Minibinder variants against bacterial chemotaxis protein CheW

Target sequence: MAETTNLQLCSFQLADATFGLDTMLVQEIIKVPDITKVYLAPKEITGIINLRGKIVTIIDLAIKLELTTEVEMTNRKIIIVESQEEHFGLVVDNINDVIHIDGEELDAAPSNVRVAQSRFISGVFRDNEQLIAILNLNEVINPAEKKTE

Starting binder sequence: MSKEEKEKVIKEIEELIKEIEKIQEKMVKPNKEVKALFRKLEKFHKKHFPDDKELYEKLMKAKLDYHKSYIKLQLFLEDIKEVLRKEIKKLQK

Modelled complex:
């Protein structure tokens, strides 16, 4: 049934890769403000901000996905999302546009991505020669799982 | 411009930035309400008019146009705040 899965994505850039997030999950977009560091937080947690009285945890998405970007933090954007009444900010290099995709054009995450990246990706969409990786928000905002072997 | 005049202008700029922040805060709830409306409209179409492709396409077009406009407005307000902050830096030199 629901499985027509037509999506409208807020497309964004991280390094040389293009990603998308369901626009229904986007609450706000802001430029990176001064971020308060949190002692002993994981390295992908840049810190917190006070956004008009709300505490927002800031996740460096490039670090989370193990990507290296040359974009200065002050030139990046933050996508504000809400989950279970908590607010998170996802640091991205830049916002592209909103696109509509048909569910039939979605593919499973390619097996050639890194394991960490594949967990954070719920699907891919191919636009000519470019892949758009659809972010799995729930996996991104959850605490890192233990990875020791 | 005197130091006192610069400080007065800086304070006015800071107040304008705060006004923009108030607008951005006020946009959050209506955006959630519009999203909720789109969910209801999609369920309504699916329940009562599932074979009406023209209606579906109009709903998706309206949804797409709304999301594009909302993101553009957010970015526009952020750009204005950046311009204003740069003016403060100029006055502080």

All structures and binding outcomes described here came from prediction, and none was measured.

1. The first variant combined p.Glu21Gln, p.Lys35Phe, p.Tyr56Met and p.Glu78Ala. In the starting design, Glu21 formed a salt bridge with target Arg52, Lys35 hydrogen-bonded to the backbone of target Met24 and Val26, Tyr56 hydrogen-bonded to target Asn6, and Glu78 lay against target Ile30 and Lys31, bonding to the latter's backbone. Computed for these edits: much weaker binding. Gln21 only grazed Arg52, Met56 had no lasting contact, and Phe35 and Ala78 merely rested on Met24 and Ile30. The combined loss of polar bonds probably explained the drop, and the starting design remained the current lead.

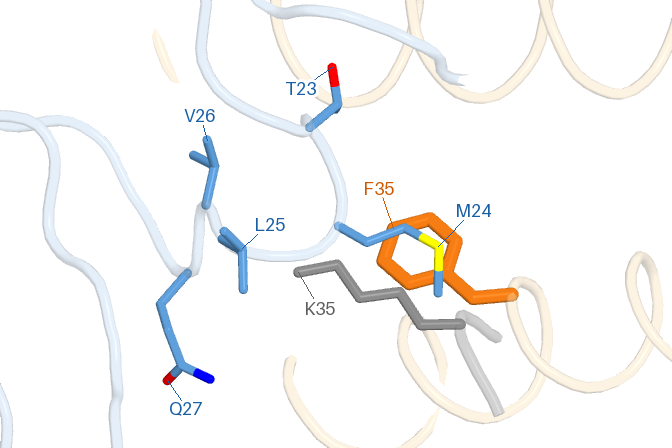
Close-up of p.Lys35Phe with target Thr23 to Gln27, showing the old side chain in gray, the new one in orange and target residues in blue. Only one of the repeated predictions is pictured each time, with dashes for its possible hydrogen bonds; some don't hold up in repeat predictions, and the text doesn't count them.

2. The edit p.Leu64Ala shortened a helix 2 residue that touched target Gln8, Val98, Ile99 and His100 and hydrogen-bonded to Gln8 through its own backbone. With alanine in place, the target was predicted to be engaged worse than by the current lead. Ala64 reached only Gln8, binder Met60 lost its contacts with Gln8 and His100, and the salt bridge from binder Glu21 disappeared. A methyl group probably covered too little of this patch, at least with the surrounding binder residues unchanged.

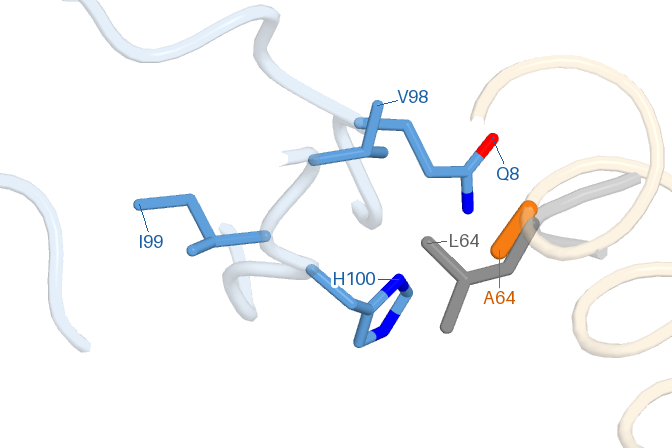
Close-up of p.Leu64Ala with target Gln8, Val98, Ile99 and His100.

3. This variant carried p.Glu21Leu, p.Lys32Phe, p.Lys68Tyr and p.Leu75Val. Binder Glu21, Lys32 and Lys68 formed salt bridges with target Arg52, Glu82 and Asp97, respectively, and Leu75 rested against target Lys77 and Ile95. The set was flagged for a large predicted affinity loss. The binder could not be placed reliably on the target. Removing these charge pairs together was a plausible cause, though no edit could be singled out.

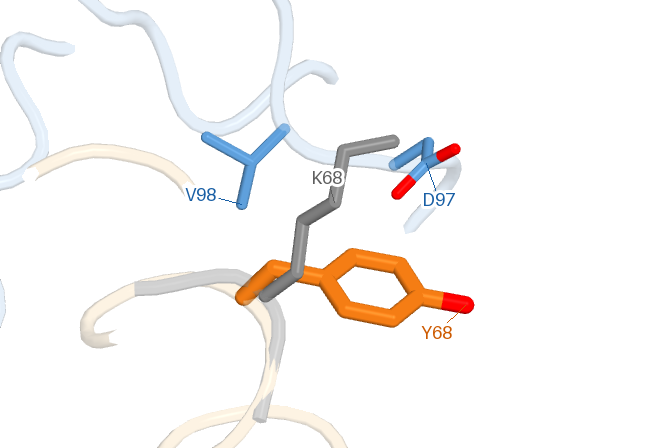
Close-up of p.Lys68Tyr with target Asp97 and Val98, the variant overlaid on the earlier design's pose.

4. The edit p.Glu78Lys reversed the charge of the helix 2 residue that lay against target Ile30 and Lys31 and accepted a hydrogen bond from the Lys31 backbone. When it was tried, modelled binding dropped steeply. No trustworthy bound arrangement emerged. A lysine side chain cannot accept that hydrogen bond, and its positive charge was probably unwelcome next to the target's own lysine.

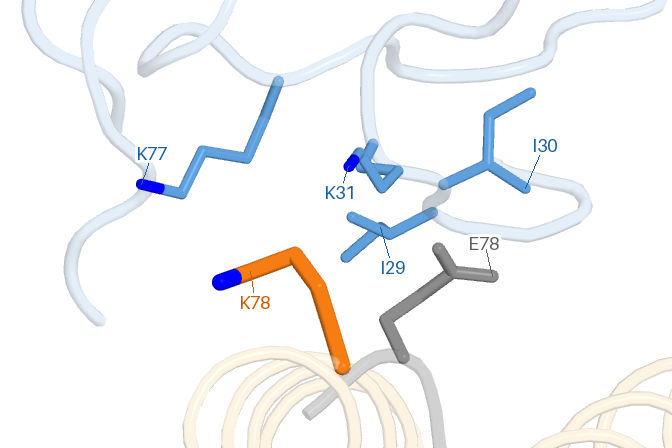
Close-up of p.Glu78Lys with target Ile29, Ile30, Lys31 and Lys77.

5. In helix 1, p.Lys32Trp replaced the salt-bridge partner of target Glu82. The prediction marked this variant as probably a much worse binder. Trp32 only brushed target Gln27 and Glu82, and the bridge between binder Glu21 and target Arg52 was also lost. This polar spot seemed to offer a bulky, neutral ring little to make up for the missing charge pair.

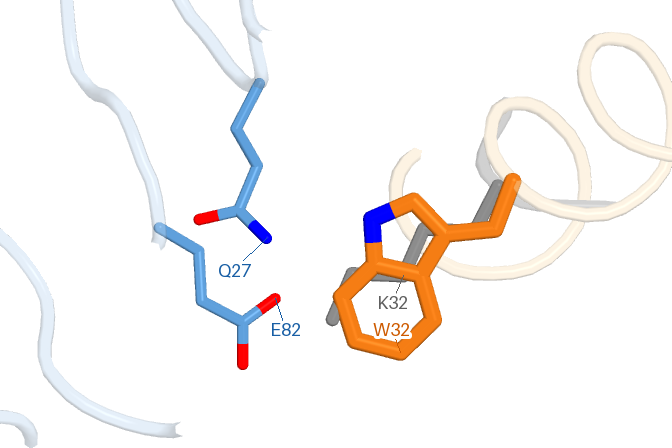
Close-up of p.Lys32Trp with target Gln27 and Glu82.

6. The edit p.Leu64Ile swapped the leucine facing target Gln8, Val98, Ile99 and His100 for its isomer. Its predicted effect, relative to the current lead, was to reduce binding. Ile64 touched the same residues, but its backbone bond to Gln8 was gone, as were the contacts of binder Met60 and the bridge from binder Lys68 to target Asp97. Branching close to the backbone may have changed how helix 2 sat on the target.

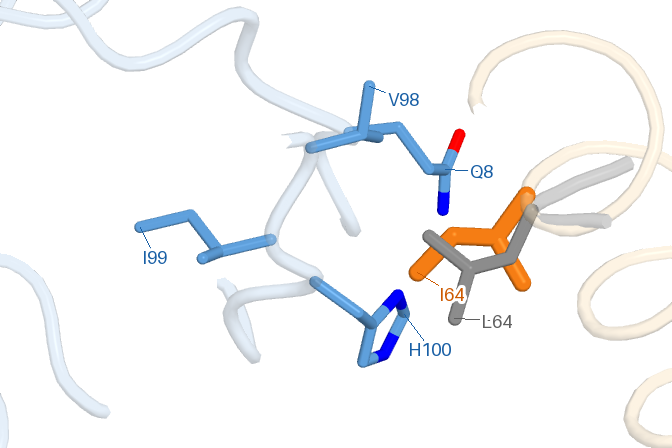
Close-up of p.Leu64Ile with target Gln8, Val98, Ile99 and His100.

7. At the same position, p.Leu64Asp put a carboxylate where leucine had met target Gln8 and the strand around Val98. The computed result was far weaker binding. The prediction did not settle on a credible complex. Burying a charge beside valine and isoleucine means stripping away its water without supplying an opposite charge, which was the likely penalty.

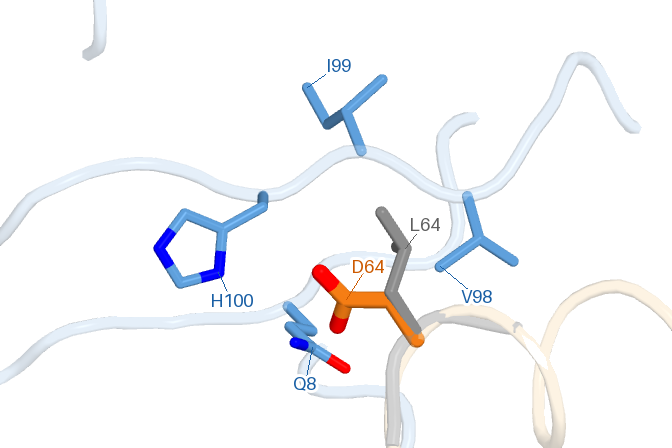
Close-up of p.Leu64Asp with target Gln8, Val98, Ile99 and His100, the variant overlaid on the earlier design's pose.

8. The edit p.Gln74Asn removed a methylene from a helix 2 residue that leaned on target Glu28. With asparagine in place, the modelled binder engaged the target better than the current lead did. Asn74 kept the Glu28 contact, reached target Ile29 and hydrogen-bonded to its backbone. The shorter side chain apparently held its polar end at a suitable distance from the strand. This variant became the current lead.

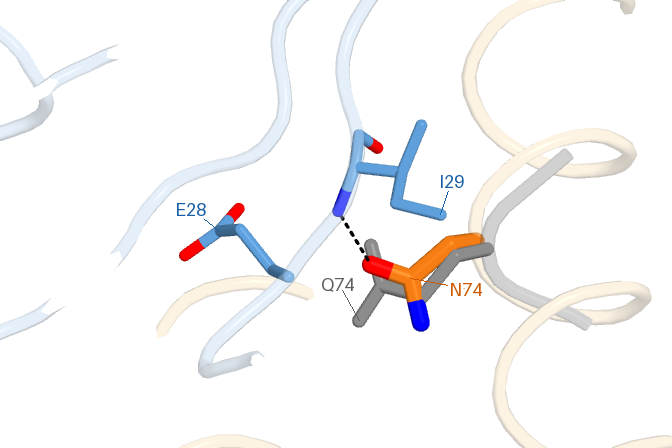
Close-up of p.Gln74Asn with target Glu28 and Ile29.

9. Next, p.Asn74Ser shortened the residue that now touched target Glu28 and bonded to the backbone of Ile29. It was flagged as likely to leave predicted affinity about the same. Ser74 gave up the packing but kept the hydrogen bond, while binder Glu25 gained a salt bridge to target Arg52 and binder Leu75 reached Ile29. This suggested that the backbone bond mattered more than side-chain bulk. Asn74 was retained.

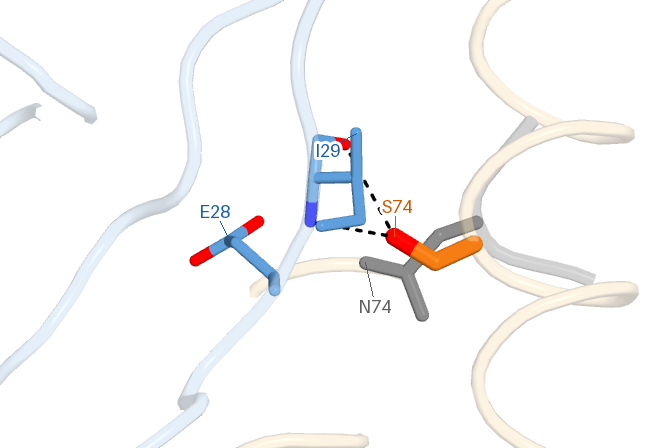
Close-up of p.Asn74Ser with target Glu28 and Ile29.

10. The edit p.Tyr56Asn replaced the helix 2 tyrosine that hydrogen-bonded to Asn6, in a target loop. On trying it, binding held roughly steady in the model. Asn56 made only glancing contact with Asn6, so the original bond probably contributed little, as is common where water can stand in for a partner. The edit was not carried forward.

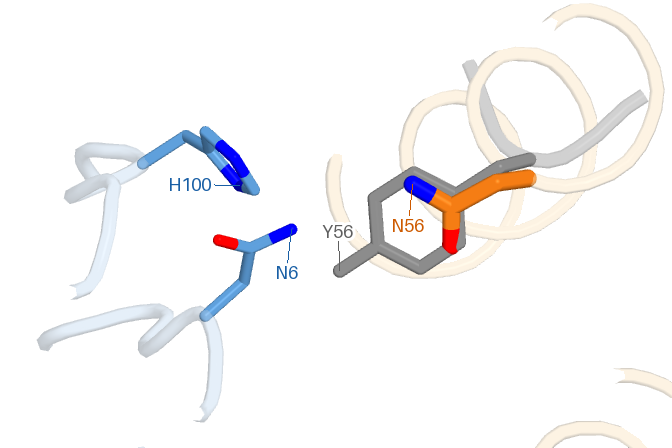
Close-up of p.Tyr56Asn with target Asn6 and His100.

11. This variant joined p.Lys35Ala, p.Leu64Val, p.Lys68Thr and p.Glu78Asp. Lys35 bonded to the backbone of target Met24 and Val26, Leu64 touched target Gln8, Val98 and Ile99, Lys68 paired with target Asp97, and Glu78 bonded to the backbone of target Lys31. It was annotated as probably a far worse binder in the model. No dependable docking was found. Every replacement was shorter than the original, so several contacts may have fallen out of reach together.

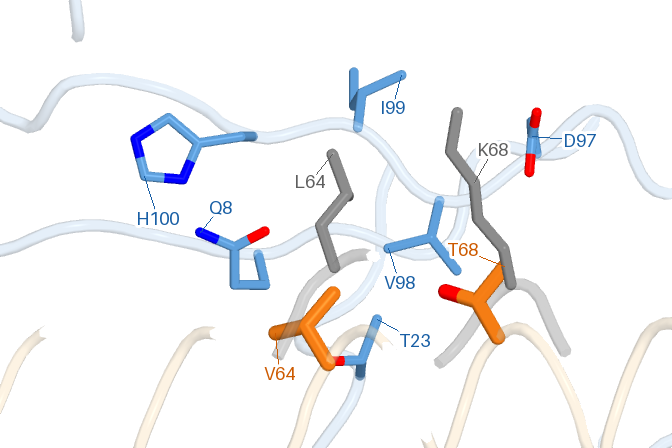
Close-up of p.Leu64Val and p.Lys68Thr with target Gln8, Thr23 and Asp97 to His100.

12. The edit p.Leu64Met placed an unbranched side chain where leucine met target Gln8, Val98 and Ile99. What it did to predicted binding was essentially nothing. Met64 kept the backbone bond to Gln8 and touched Gln8, Ile99 and His100, although binder Lys68 lost its bridge to target Asp97. Flexible, nonpolar methionine seemed an adequate substitute for leucine, and that bridge appeared dispensable. The current lead was unchanged.

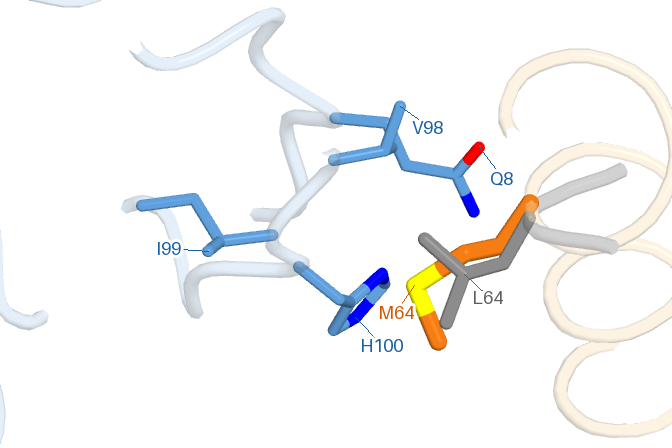
Close-up of p.Leu64Met with target Gln8, Val98, Ile99 and His100.

13. In helix 2, p.Asp79Leu replaced a residue that formed a salt bridge with target Lys31 in the current lead. Computed for this edit: much weaker binding. The variant's position on the target was left uncertain. Together with p.Glu78Lys, this suggested that Lys31 favored acidic neighbors, and that the nearby binder Glu78 and Glu82 could not cover for Asp79.

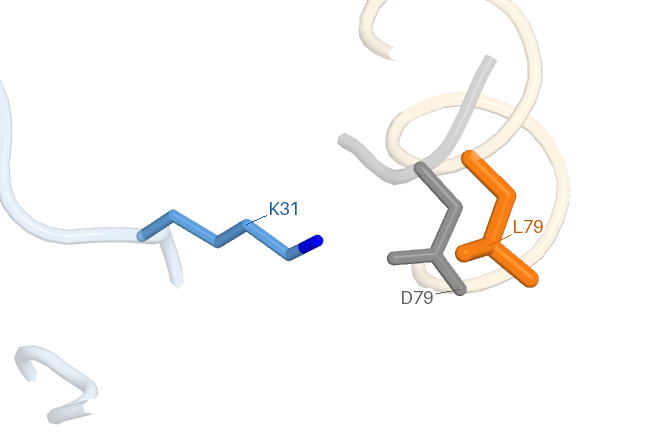
Close-up of p.Asp79Leu with target Lys31, the variant overlaid on the earlier design's pose.

14. This variant carried p.Lys35Arg, p.Asn74Val, p.Leu75Ser and p.Glu78Val. Lys35 bonded to the target backbone at Met24 and Val26, Asn74 at Ile29 and Glu78 at Lys31, while Leu75 rested on target Lys77. With these edits in place, predicted engagement was far worse than for the current lead. Arg35 kept the bond to Met24 but not Val26, both valines made only nonpolar contact, and Ser75 lost hold of the target. Binder Asp79 also lost its salt bridge. The missing backbone bonds probably contributed, but their shares could not be separated.

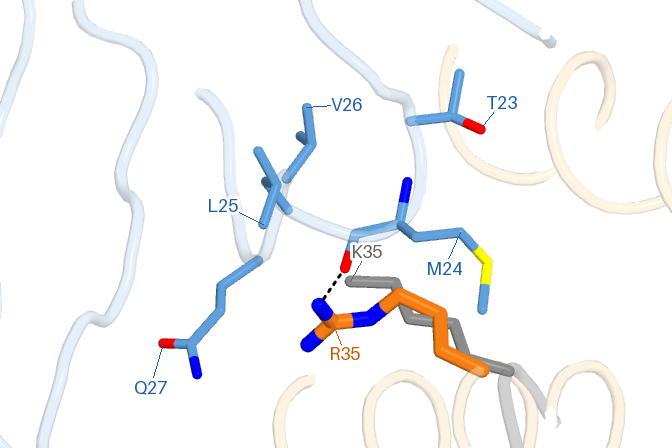
Close-up of p.Lys35Arg with target Thr23 to Gln27.

15. The edits were p.Pro30Ala, p.Leu64Ala, p.His67Phe and p.Glu82Asp. Pro30, in helix 1, had no persistent target contact, Leu64 met target Gln8, Val98 and Ile99, His67 hydrogen-bonded to target Thr23 and touched Val98, and binder Glu82 paired with target Lys31. The combination was flagged for a predicted affinity gain. Phe67 lay against Thr23, Met24 and Val98, Asp82 kept the salt bridge, Ala64 made only faint contact, and Ala30 stayed clear of the target. Binder Asn31 gained a bond to the backbone of target Val26, while binder Lys68 lost its salt bridge. Phenylalanine may have suited the largely nonpolar patch, and removing proline may have steadied helix 1, but neither edit was tested alone. Since p.Leu64Ala by itself had been unfavorable, its cost was perhaps offset here. This variant became the current lead.

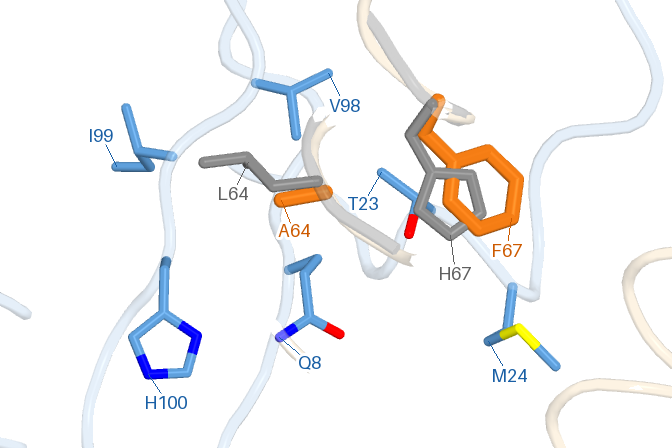
Close-up of p.His67Phe and p.Leu64Ala with target Gln8, Thr23, Met24, Val98, Ile99 and His100.

16. This variant combined p.Glu25Arg, p.Val28Leu, p.Phe67Val and p.Asn74His. Glu25 grazed target Arg52, Val28 sat against target Gln27 and Glu28, Phe67 covered target Thr23, Met24 and Val98, and Asn74 bonded to the backbone of target Ile29. Once these were tried, modelled binding fell sharply. No convincing complex was obtained. Repulsion near Arg52, lost aromatic packing and crowding at binder positions 28 and 74 were all possible causes.

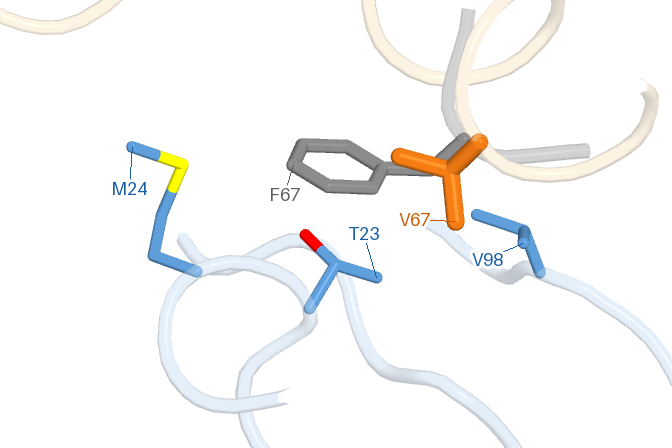
Close-up of p.Phe67Val with target Thr23, Met24 and Val98.

17. The edit p.Lys35Asp reversed the charge of the helix 1 residue that touched target Met24 and bonded to the backbone of Met24 and Val26. The prediction labelled it as probably a worse binder. Asp35 still touched Met24 but made neither bond, presumably because a carboxylate cannot donate to backbone carbonyls. Binder Asn31 also lost its bond to Val26, and new contacts elsewhere, including a salt bridge from binder Glu25 to target Lys54, did not appear to compensate. The edit was dropped.

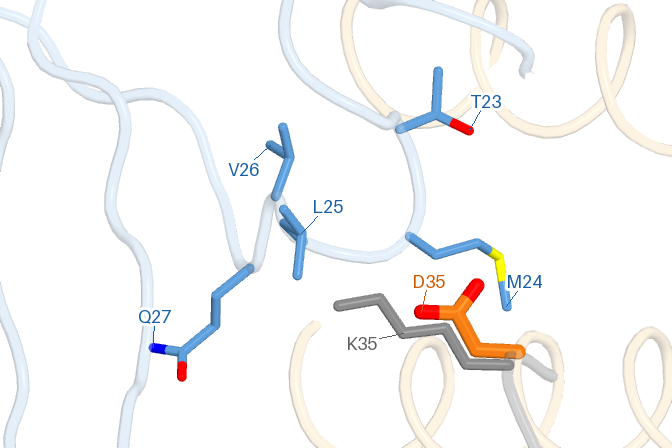
Close-up of p.Lys35Asp with target Thr23 to Gln27.

The best design overall was variant 15, carrying p.Pro30Ala, p.Leu64Ala, p.His67Phe, p.Gln74Asn and p.Glu82Asp. Its interface was modelled with confidence, and it was predicted to bind far better than the starting design.

Final binder sequence: MSKEEKEKVIKEIEELIKEIEKIQEKMVKANKEVKALFRKLEKFHKKHFPDDKELYEKLMKAKADYFKSYIKLNLFLEDIKDVLRKEIKKLQK

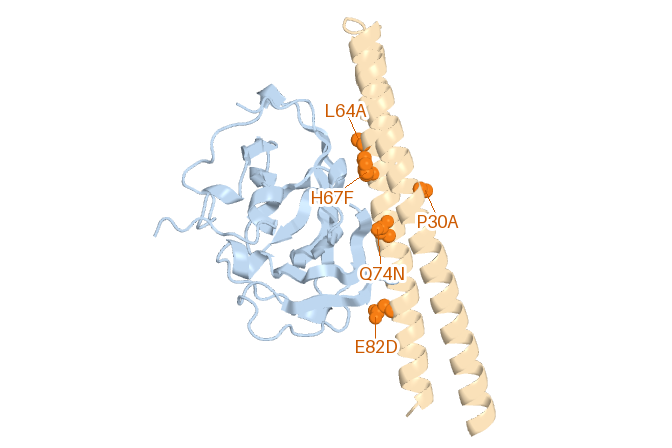
The whole final complex, with the target in pale blue, the binder in pale orange and side chains that differ from the start as orange spheres.

The predictions favored a binder that hydrogen-bonded to the target backbone between Met24 and Lys31. That meant a long donor such as lysine at binder position 35, a short polar residue such as asparagine or serine at 74, and glutamate at 78. They also favored complementary charges, with acidic binder residues at 78, 79 and 82 around target Lys31, and lysine at 32 opposite target Glu82. The bonds from binder Tyr56 and Lys68 appeared less important.

Against target Thr23, Met24 and Val98, the best design placed phenylalanine at 67, though its separate contribution was unknown. Position 64 suited leucine or methionine, and alanine appeared in an improved design only alongside other edits. The predictions argued against aspartate or isoleucine at 64, charge reversal at 35 or 78, and trading the salt bridges at 32 or 79 for hydrophobic side chains.